A histidine on a loop, right beside a glutamate, marks the site where this antibody Fv meets its target, a gastrotropin-like protein from Osmerus. Every structure and outcome here is computed, not measured.

Target: MSFTGKYQMVRKENFDEYMQLHGLNNDLVKKGIDDMWVTEINQNDDFTLTKQFKNRSWTNTFTVGEHCELTSVNGVKFMTTPTIEEGKLKIQYPLYLYTAEVNGDELIETNTIFTKKGSSICYYYSKRI

Starting design: VH: QVQLVQSGAEVKKPGASVKVSCKASGYTGRRRSPHWVRQAPGQGLEYMGWISRKKGKPNYAQKFQGRVTMTRDTSISTVYMEVRRLRSDDTAVYYCATSSVTDSVWGQGTLVTVSS VL: DIVMTQSPSSLSASVGDRVTITCRASQNIYGSKHWYQHEPGKAPKLLIYAMFFLAGGVTSRFSGSGSGTDFTLTISTLQPEDFATYYCLQDFSTPKTFGGGTKVDIK

Predicted starting complex, target first:
């Protein structure tokens, strides 16, 4: 059960609906949205999660099970407690719940938002490279 | 069921110290760093701080800096919270707790009574 | 520290009533806000995490809503086991802080 690897995104699901529910003022999510980014994960004593976009990267390092400071893709610093539950990494970000799991050579990530009209889940599928 | 077990109730005099233990069992309890919360009689919940199980580094709320010491013993999956120079207003139930994204686990609480 | 202002401080209600409890943070804390139930003699219990999500094993009578600073806990149909004190909590920044609590008493 190791997340360590480099993963090239190959597919997104439910992306347009997810963007509408996040609203028009989510510029940094939009900036990441247009890319089929690479995800780099180094899981050892700490967990380092990096997204490689066209012109920048976004990195957080944390200890699973500990209250850690992370930085959102748009630069907001916040506290959260990343966990691994049933093989899924779970991180509560300011505006969505993030999950990640590895199945063979595939990394499957979700962002879930919950509104009064219901929830929306955006799926990102990446292949190990 | 209960995966955090705390030490028993204590009665102390002002000026003394108290050290409360919190032992974790089960996968969840042993993998998450506990936070400490107290409730004085007639008062709300008050956050005190936390300690990393892995790194042993504590983080204290400002109010408790200098009087509270948190430590751990990884060999028995136990963390400790010590309050020094006790005052009567330190009388409270002290809880250790951990959280996941979807759930939280709390110890049963430890009543510390500070009386002259 | 982020101040959490909770209202009302207490309320009386009958079984079957709809109960709403509110909390206001002193700054935008996004979704980093949660609701706890605390019965005397028991440890606190997480009800709602991240503003909207039910904790494991929590009945759907409880729901959460809100925005960046304001958020609410709703009990749609109050039951006998719901008489307790309810606390909001923020964990957006250190230290974590609780609201002052709302005691729900049976009428």
């Amino acid at each position: 059960m190791s997340f360590t690897g480099k993963y090239q995104m190959v597919r997104k699901e439910n992306f347009d609906e997810y963007m509408q529910l996040h609203g028009l003022n989510n510029d940094l999510v939009k900036k990441g949205i247009d890319d089929m980014w690479v995800t780099e994960i180094n899981q050892n004593d700490d967990f380092t999660l990096t997204k490689q976009f066209k012109n920048r990267s976004w990195t957080n390092t944390f200890t699973v099970g500990e209250h850690c400071e992370l930085t959102s893709v748009n630069g907001v610093k916040f506290m959260t407690t990343p966990t691994i539950e049933e093989g899924k990494l779970k991180i509560q970000y300011p505006l969505y719940l993030y999950t990640a799991e590895v199945n063979g050579d595939e990394l499957i990530e979700t962002n879930t938002i919950f509104t009064k009209k219901g929830s929306s889940i955006c799926y990102y599928y990446s292949k190990r490279i | 069921q209960v995966q955090l077990v705390q030490s028993g109730a204590e009665v102390k005099k002002p000026g003394a110290s108290v050290k409360v233990s919190c032992k974790a069992s089960g996968y969840t309890g042993r993998r998450r760093s506990p936070h400490w919360v107290r409730q004085a009689p007639g008062q709300g919940l008050e956050y005190m701080g936390w300690i990393s199980r892995k790194k042993g580094k504590p983080n204290y709320a400002q109010k408790f800096q200098g009087r509270v010491t948190m430590t751990r013993d990884t060999s028995i999956s136990t963390v400790y919270m010590e309050v020094r120079r006790l005052r009567s207003d330190d009388t409270a139930v002290y809880y250790c707790a951990t959280s996941s994204v979807t759930d939280s686990v709390w110890g049963q609480g430890t009543l510390v009574t500070v009386s002259s | 520290d982020i101040v959490m202002t909770q209202s009302p401080s207490s309320l009386s209600a009958s079984v079957g009533d709809r109960v709403t409890i509110t909390c206001r943070a002193s700054q935008n804390i996004y979704g980093s806000k949660h609701w706890y139930q605390h019965e005397p003699g028991k440890a606190p219990k997480l009800l709602i995490y991240a503003m909207f999500f039910l904790a494991g094993g929590v009945t759907s009578r409880f729901s959460g809503s809100g925005s960046g600073t304001d958020f609410t806990l709703t009990i749609s149909t109050l039951q006998p086991e719901d008489f307790a004190t309810y606390y909001c909590l923020q964990d957006f920044s250190t230290p974590k802080t609780f609201g002052g609590g709302t005691k729900v008493d049976i009428k």

H: and L: mark the antibody's heavy and light chains, each numbered sequentially. Unprefixed residues are the target's. Each variant is compared with the template, the best design so far.

## H:54 and L:30

Q: H:Lys54 hydrogen-bonds to Asp45's backbone, and L:Tyr30 rests on Val76, Pro94 and Leu95. What follows from H: lysine 54 to histidine and L: tyrosine 30 to isoleucine?

A: Predicted binding is far weaker, with no reliable pose. Losing either a charge near acidic residues or a ring on a hydrophobic patch could be responsible.

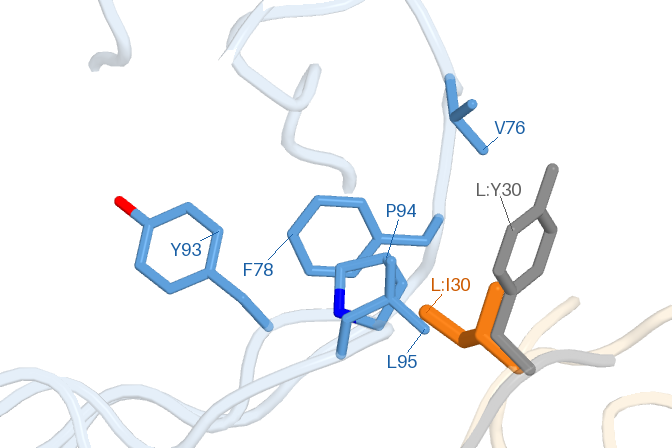
L: tyrosine 30 to isoleucine, overlaid on the template's pose near Val76, Pro94 and Leu95, with the old side chain gray, the new orange and the target blue. The close-ups each come from a single predicted structure, whose polar contacts are dashed; the description keeps to bonds found in a majority of the models.

## H:54 and L:32

Q: H:Lys54 lies against Asp45, while L:Ser32 has no lasting contact. How about H: lysine 54 to arginine and L: serine 32 to methionine?

A: This ranks better and becomes the template. The arginine forms a salt bridge with Asp46 and hydrogen-bonds to Thr63, while the methionine reaches Gln92 and Pro94. Both plausibly help.

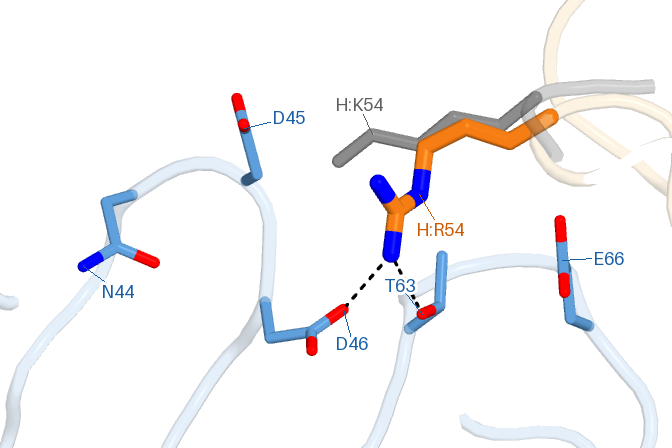
H: lysine 54 to arginine, near Asp45, Asp46 and Thr63.

## H:31 and H:100

Q: H:Arg31 grazes Val64 and Gly65, and H:Ser100 hydrogen-bonds to Glu85. What about H: arginine 31 to lysine and H: serine 100 to aspartate?

A: The pair is predicted to weaken binding. The lysine stays peripheral. The aspartate meets Thr83 but puts negative charge beside Glu85, so repulsion is the likely cost.

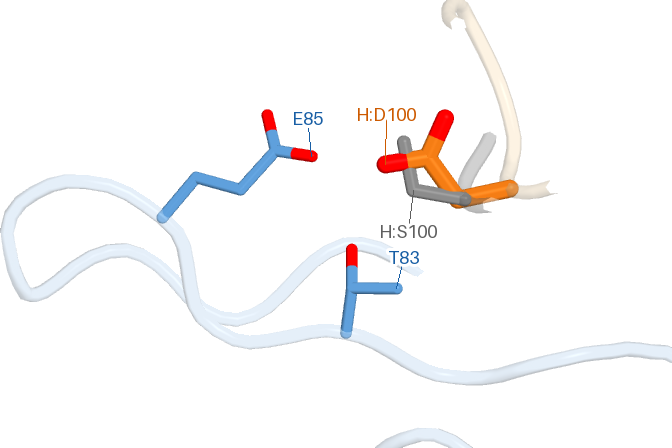
H: serine 100 to aspartate, near Thr83 and Glu85.

## H:32 and L:91

Q: H:Arg32 forms a salt bridge with Glu85, and L:Asp91 brushes His67 and Met79. How do H: arginine 32 to aspartate and L: aspartate 91 to methionine fare?

A: They score below the template. The bridge disappears and the methionine adds little. Reversing a charge near Glu85 probably hurts.

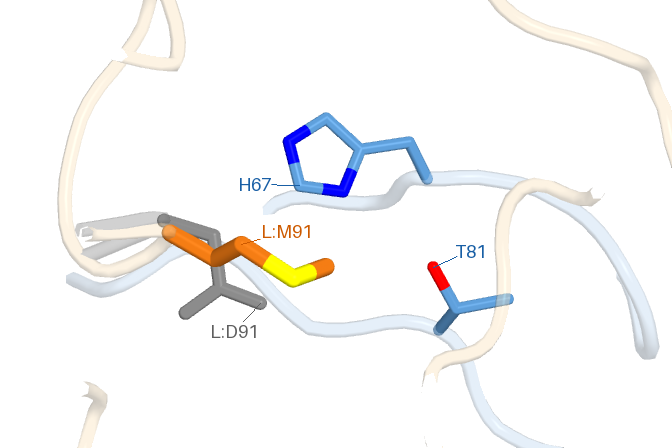
L: aspartate 91 to methionine, near His67 and Thr81.

## H:33 and H:101

Q: H:Ser33 shares a backbone hydrogen bond with Gly65, and H:Val101 touches Lys90. What comes of H: serine 33 to arginine and H: valine 101 to tyrosine?

A: The variant ranks far worse and finds no dependable pose. Either larger side chain may crowd the interface.

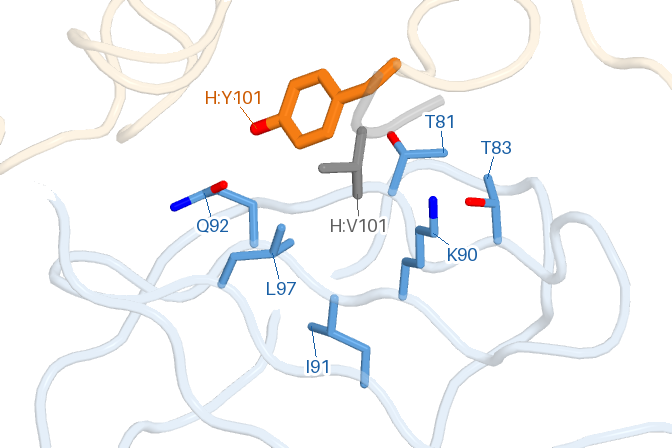
H: valine 101 to tyrosine, overlaid on the template's pose near Lys90, Gln92 and Leu97.

## L:30 and L:52

Q: L:Tyr30 covers Val76, Pro94 and Leu95, while L:Phe52 leans on Phe114. What happens with L: tyrosine 30 to lysine and L: phenylalanine 52 to tryptophan?

A: The design comes out far behind in the prediction. The tryptophan adds Thr115, but the lysine keeps only Pro94. Both replacements of L:Tyr30 accompany large drops, suggesting its ring matters, though neither came alone.

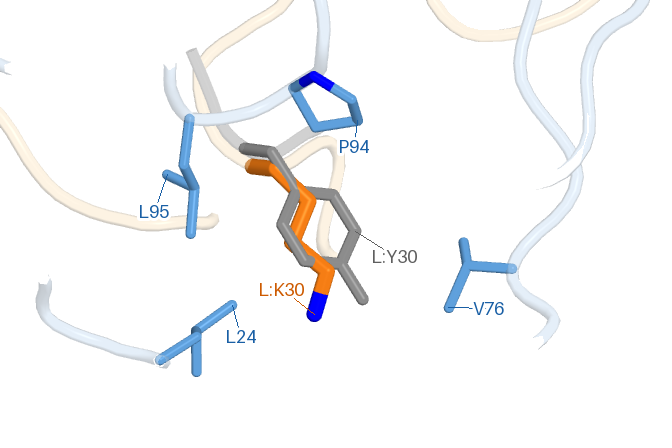
L: tyrosine 30 to lysine, near Val76, Pro94 and Leu95.

## H:55 and L:53

Q: H:Lys55 now only skims Thr63 and Glu66, and L:Phe53 sits against Phe114. What about H: lysine 55 to arginine and L: phenylalanine 53 to arginine?

A: Predicted binding is stronger, and both edits join the template. H:Arg55 forms a salt bridge with Asp46, perhaps thanks to its longer reach. L:Arg53 keeps the Phe114 contact, and L:Phe52 gains Thr115.

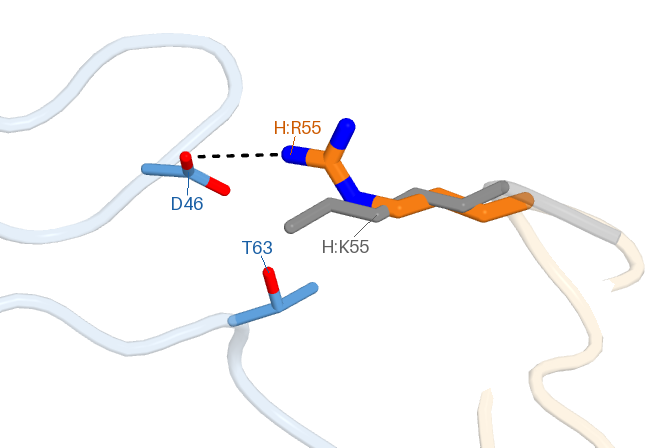
H: lysine 55 to arginine, near Asp46 and Thr63.

## H:101, L:52 and L:91

Q: H:Val101 touches Lys90, Gln92 and Leu97, L:Phe52 meets Phe114 and Thr115, and L:Asp91 grazes His67 and Met79. What follows from H: valine 101 to alanine, L: phenylalanine 52 to alanine and L: aspartate 91 to serine?

A: The ranking is about level, so the template stays. Packing shrinks, but new hydrogen bonds to Glu66 and His67's backbone may compensate.

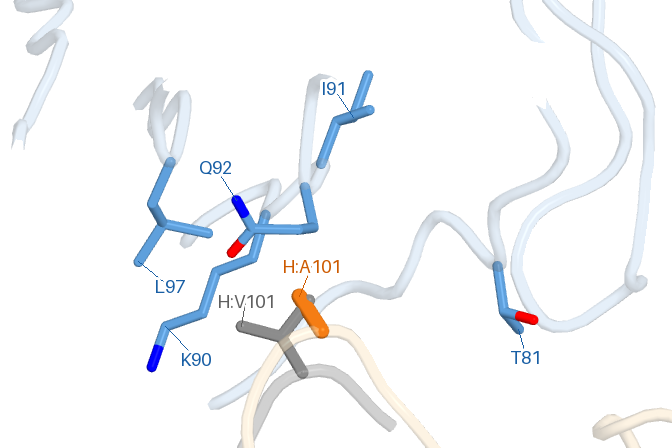
H: valine 101 to alanine, near Lys90, Gln92 and Leu97.

## H:33 and L:53

Q: H:Ser33 bonds to Gly65, and L:Arg53 contacts Phe114. How do H: serine 33 to alanine and L: arginine 53 to threonine compare?

A: Predicted binding hardly changes, and neither is kept. Alanine preserves the backbone bond and touches Glu66. Threonine nearly loses Phe114, suggesting that this contact is dispensable.

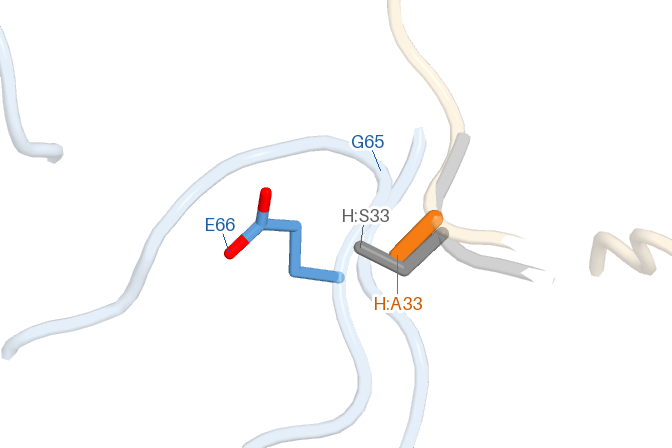
H: serine 33 to alanine, near Gly65 and Glu66.

## H:32, H:99 and H:101

Q: H:Arg32 pairs with Glu85, H:Ser99 brushes Thr81, and H:Val101 meets Lys90, Gln92 and Leu97. What about H: arginine 32 to tyrosine, H: serine 99 to aspartate and H: valine 101 to asparagine?

A: The variant scores about even, leaving the template unchanged. Tyrosine lies on Gly65 and Thr83, aspartate hydrogen-bonds to His67 and Thr81, and asparagine to Thr81's backbone. These gains may offset lost salt bridges at Glu85 and Asp46.

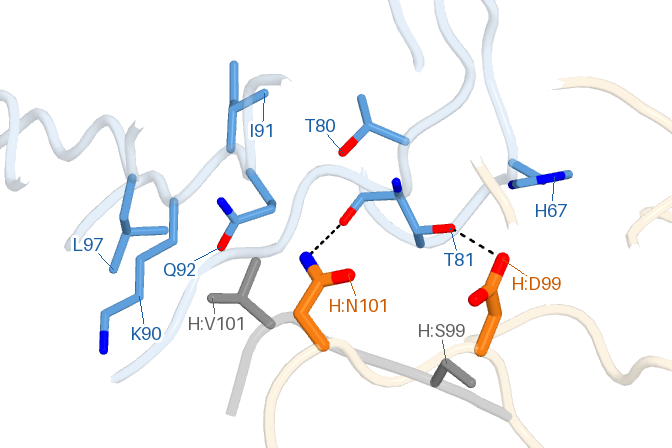
H: valine 101 to asparagine and H: serine 99 to aspartate, near His67, Thr81 and Gln92.

## H:101 and L:92

Q: H:Val101 contacts Lys90, Gln92 and Leu97, while L:Phe92 covers Val76 and Phe78. What comes of H: valine 101 to asparagine with L: phenylalanine 92 to leucine?

A: This ranks worse. Asparagine hydrogen-bonds to Thr80, and H:Thr102 loses its bond to Glu85. Leucine keeps Phe78 and the backbone bond to Met79 but misses Val76. Since the asparagine was tolerated before, the missing ring is the likelier cause.

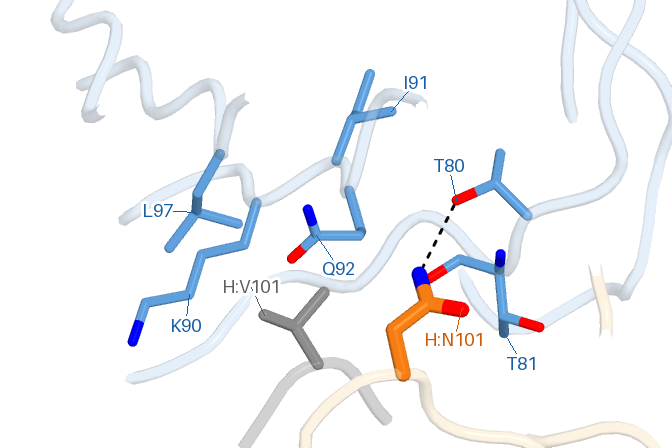
H: valine 101 to asparagine, near Thr80 and Gln92.

## H:102, L:31 and L:55

Q: H:Thr102 hydrogen-bonds to Glu85, L:Gly31 bonds backbone to backbone with Pro94, and L:Ala55 has no stable contact. How about H: threonine 102 to glycine, L: glycine 31 to isoleucine and L: alanine 55 to lysine?

A: The trio is predicted to strengthen binding and enters the template. Isoleucine keeps the backbone bond and adds Leu95, while L:Phe92 gains Pro94. Fuller hydrophobic coverage may explain it. Neither the glycine nor the lysine holds a contact, so their roles are unclear.

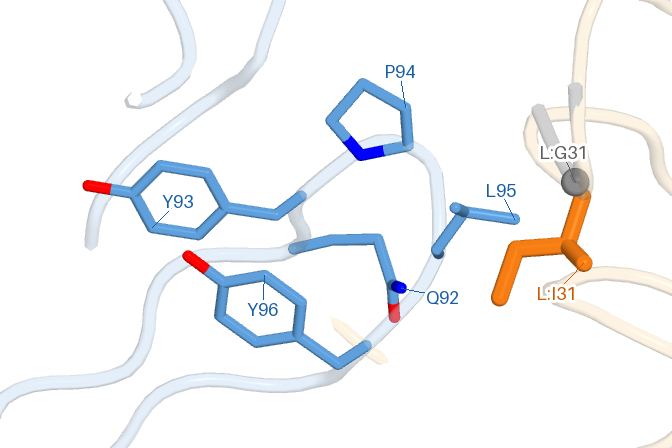
L: glycine 31 to isoleucine, near Pro94 and Leu95.

## H:100, L:52 and L:91

Q: H:Ser100 bonds to Glu85, L:Phe52 spans Phe114 to Lys116, and L:Asp91 skims His67 and Met79. What happens with H: serine 100 to valine, L: phenylalanine 52 to serine and L: aspartate 91 to serine?

A: Predicted binding is weaker. Valine cannot replace the hydroxyl's bond, both serines barely reach the target, and H:Val101 loses Leu97. Similar light-chain trimming was tolerated earlier, which points tentatively to H:100.

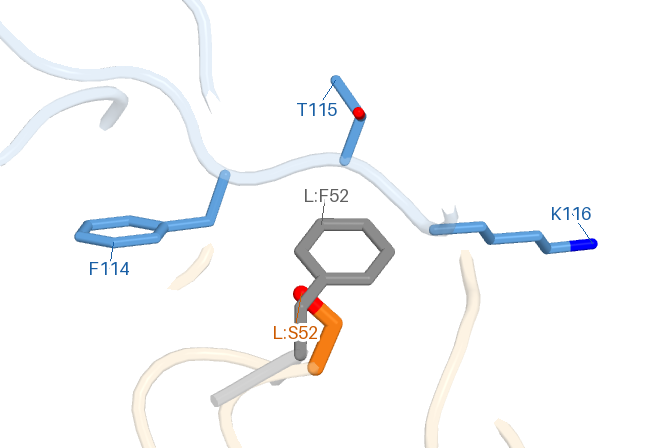
L: phenylalanine 52 to serine, near Phe114, Thr115 and Lys116.

## H:101 and L:96

Q: H:Val101 now touches Leu97, and L:Lys96 grazes His67. What about H: valine 101 to asparagine and L: lysine 96 to alanine?

A: The prediction is roughly a tie, and the template stays. Asparagine hydrogen-bonds to Thr83, while alanine makes no lasting contact. Neither original side chain seems essential.

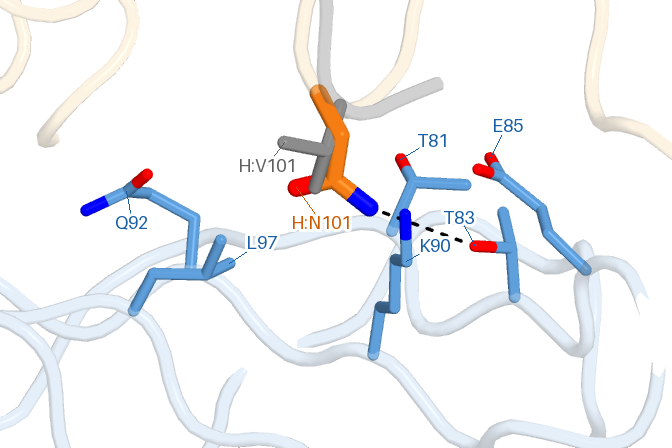
H: valine 101 to asparagine, near Thr83 and Leu97.

## What the target wants

The best design ranks far better than the start and has a confidently predicted interface. It carries H:Arg54, H:Arg55, H:Gly102, L:Ile31, L:Met32, L:Arg53 and L:Lys55.

Final design: VH: QVQLVQSGAEVKKPGASVKVSCKASGYTGRRRSPHWVRQAPGQGLEYMGWISRRRGKPNYAQKFQGRVTMTRDTSISTVYMEVRRLRSDDTAVYYCATSSVGDSVWGQGTLVTVSS VL: DIVMTQSPSSLSASVGDRVTITCRASQNIYIMKHWYQHEPGKAPKLLIYAMFRLKGGVTSRFSGSGSGTDFTLTISTLQPEDFATYYCLQDFSTPKTFGGGTKVDIK

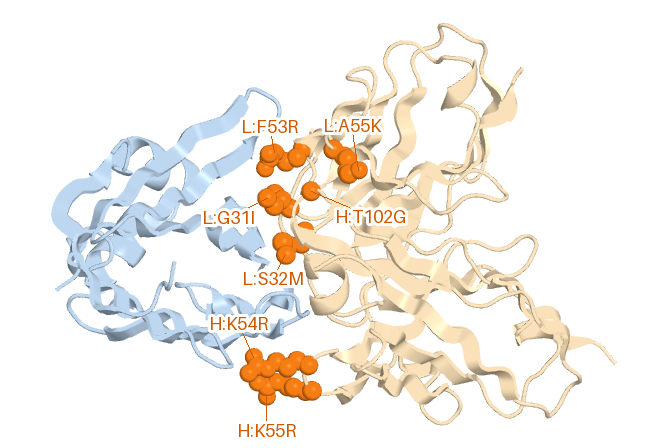
The final complex, with the target pale blue, the binder pale orange and changed side chains as orange spheres.

Although no edit was tested alone, the predictions favor arginines at H:54 and H:55, facing Asp45 and Asp46, and a hydrogen-bond donor at H:100 for Glu85. They also favor hydrophobic coverage from Val76 and Phe78 across to Pro94 and Leu95, with rings at L:30 and L:92 and aliphatic side chains at L:31 and L:32. H:His35 and H:Trp50 sit against His67 but were never varied.

Contacts with Phe114 look more flexible, and H:101 appears to accept small or polar residues. The predictions argue against negative charge near Glu85, replacing L:Tyr30, and adding bulk at H:33 and H:101 together.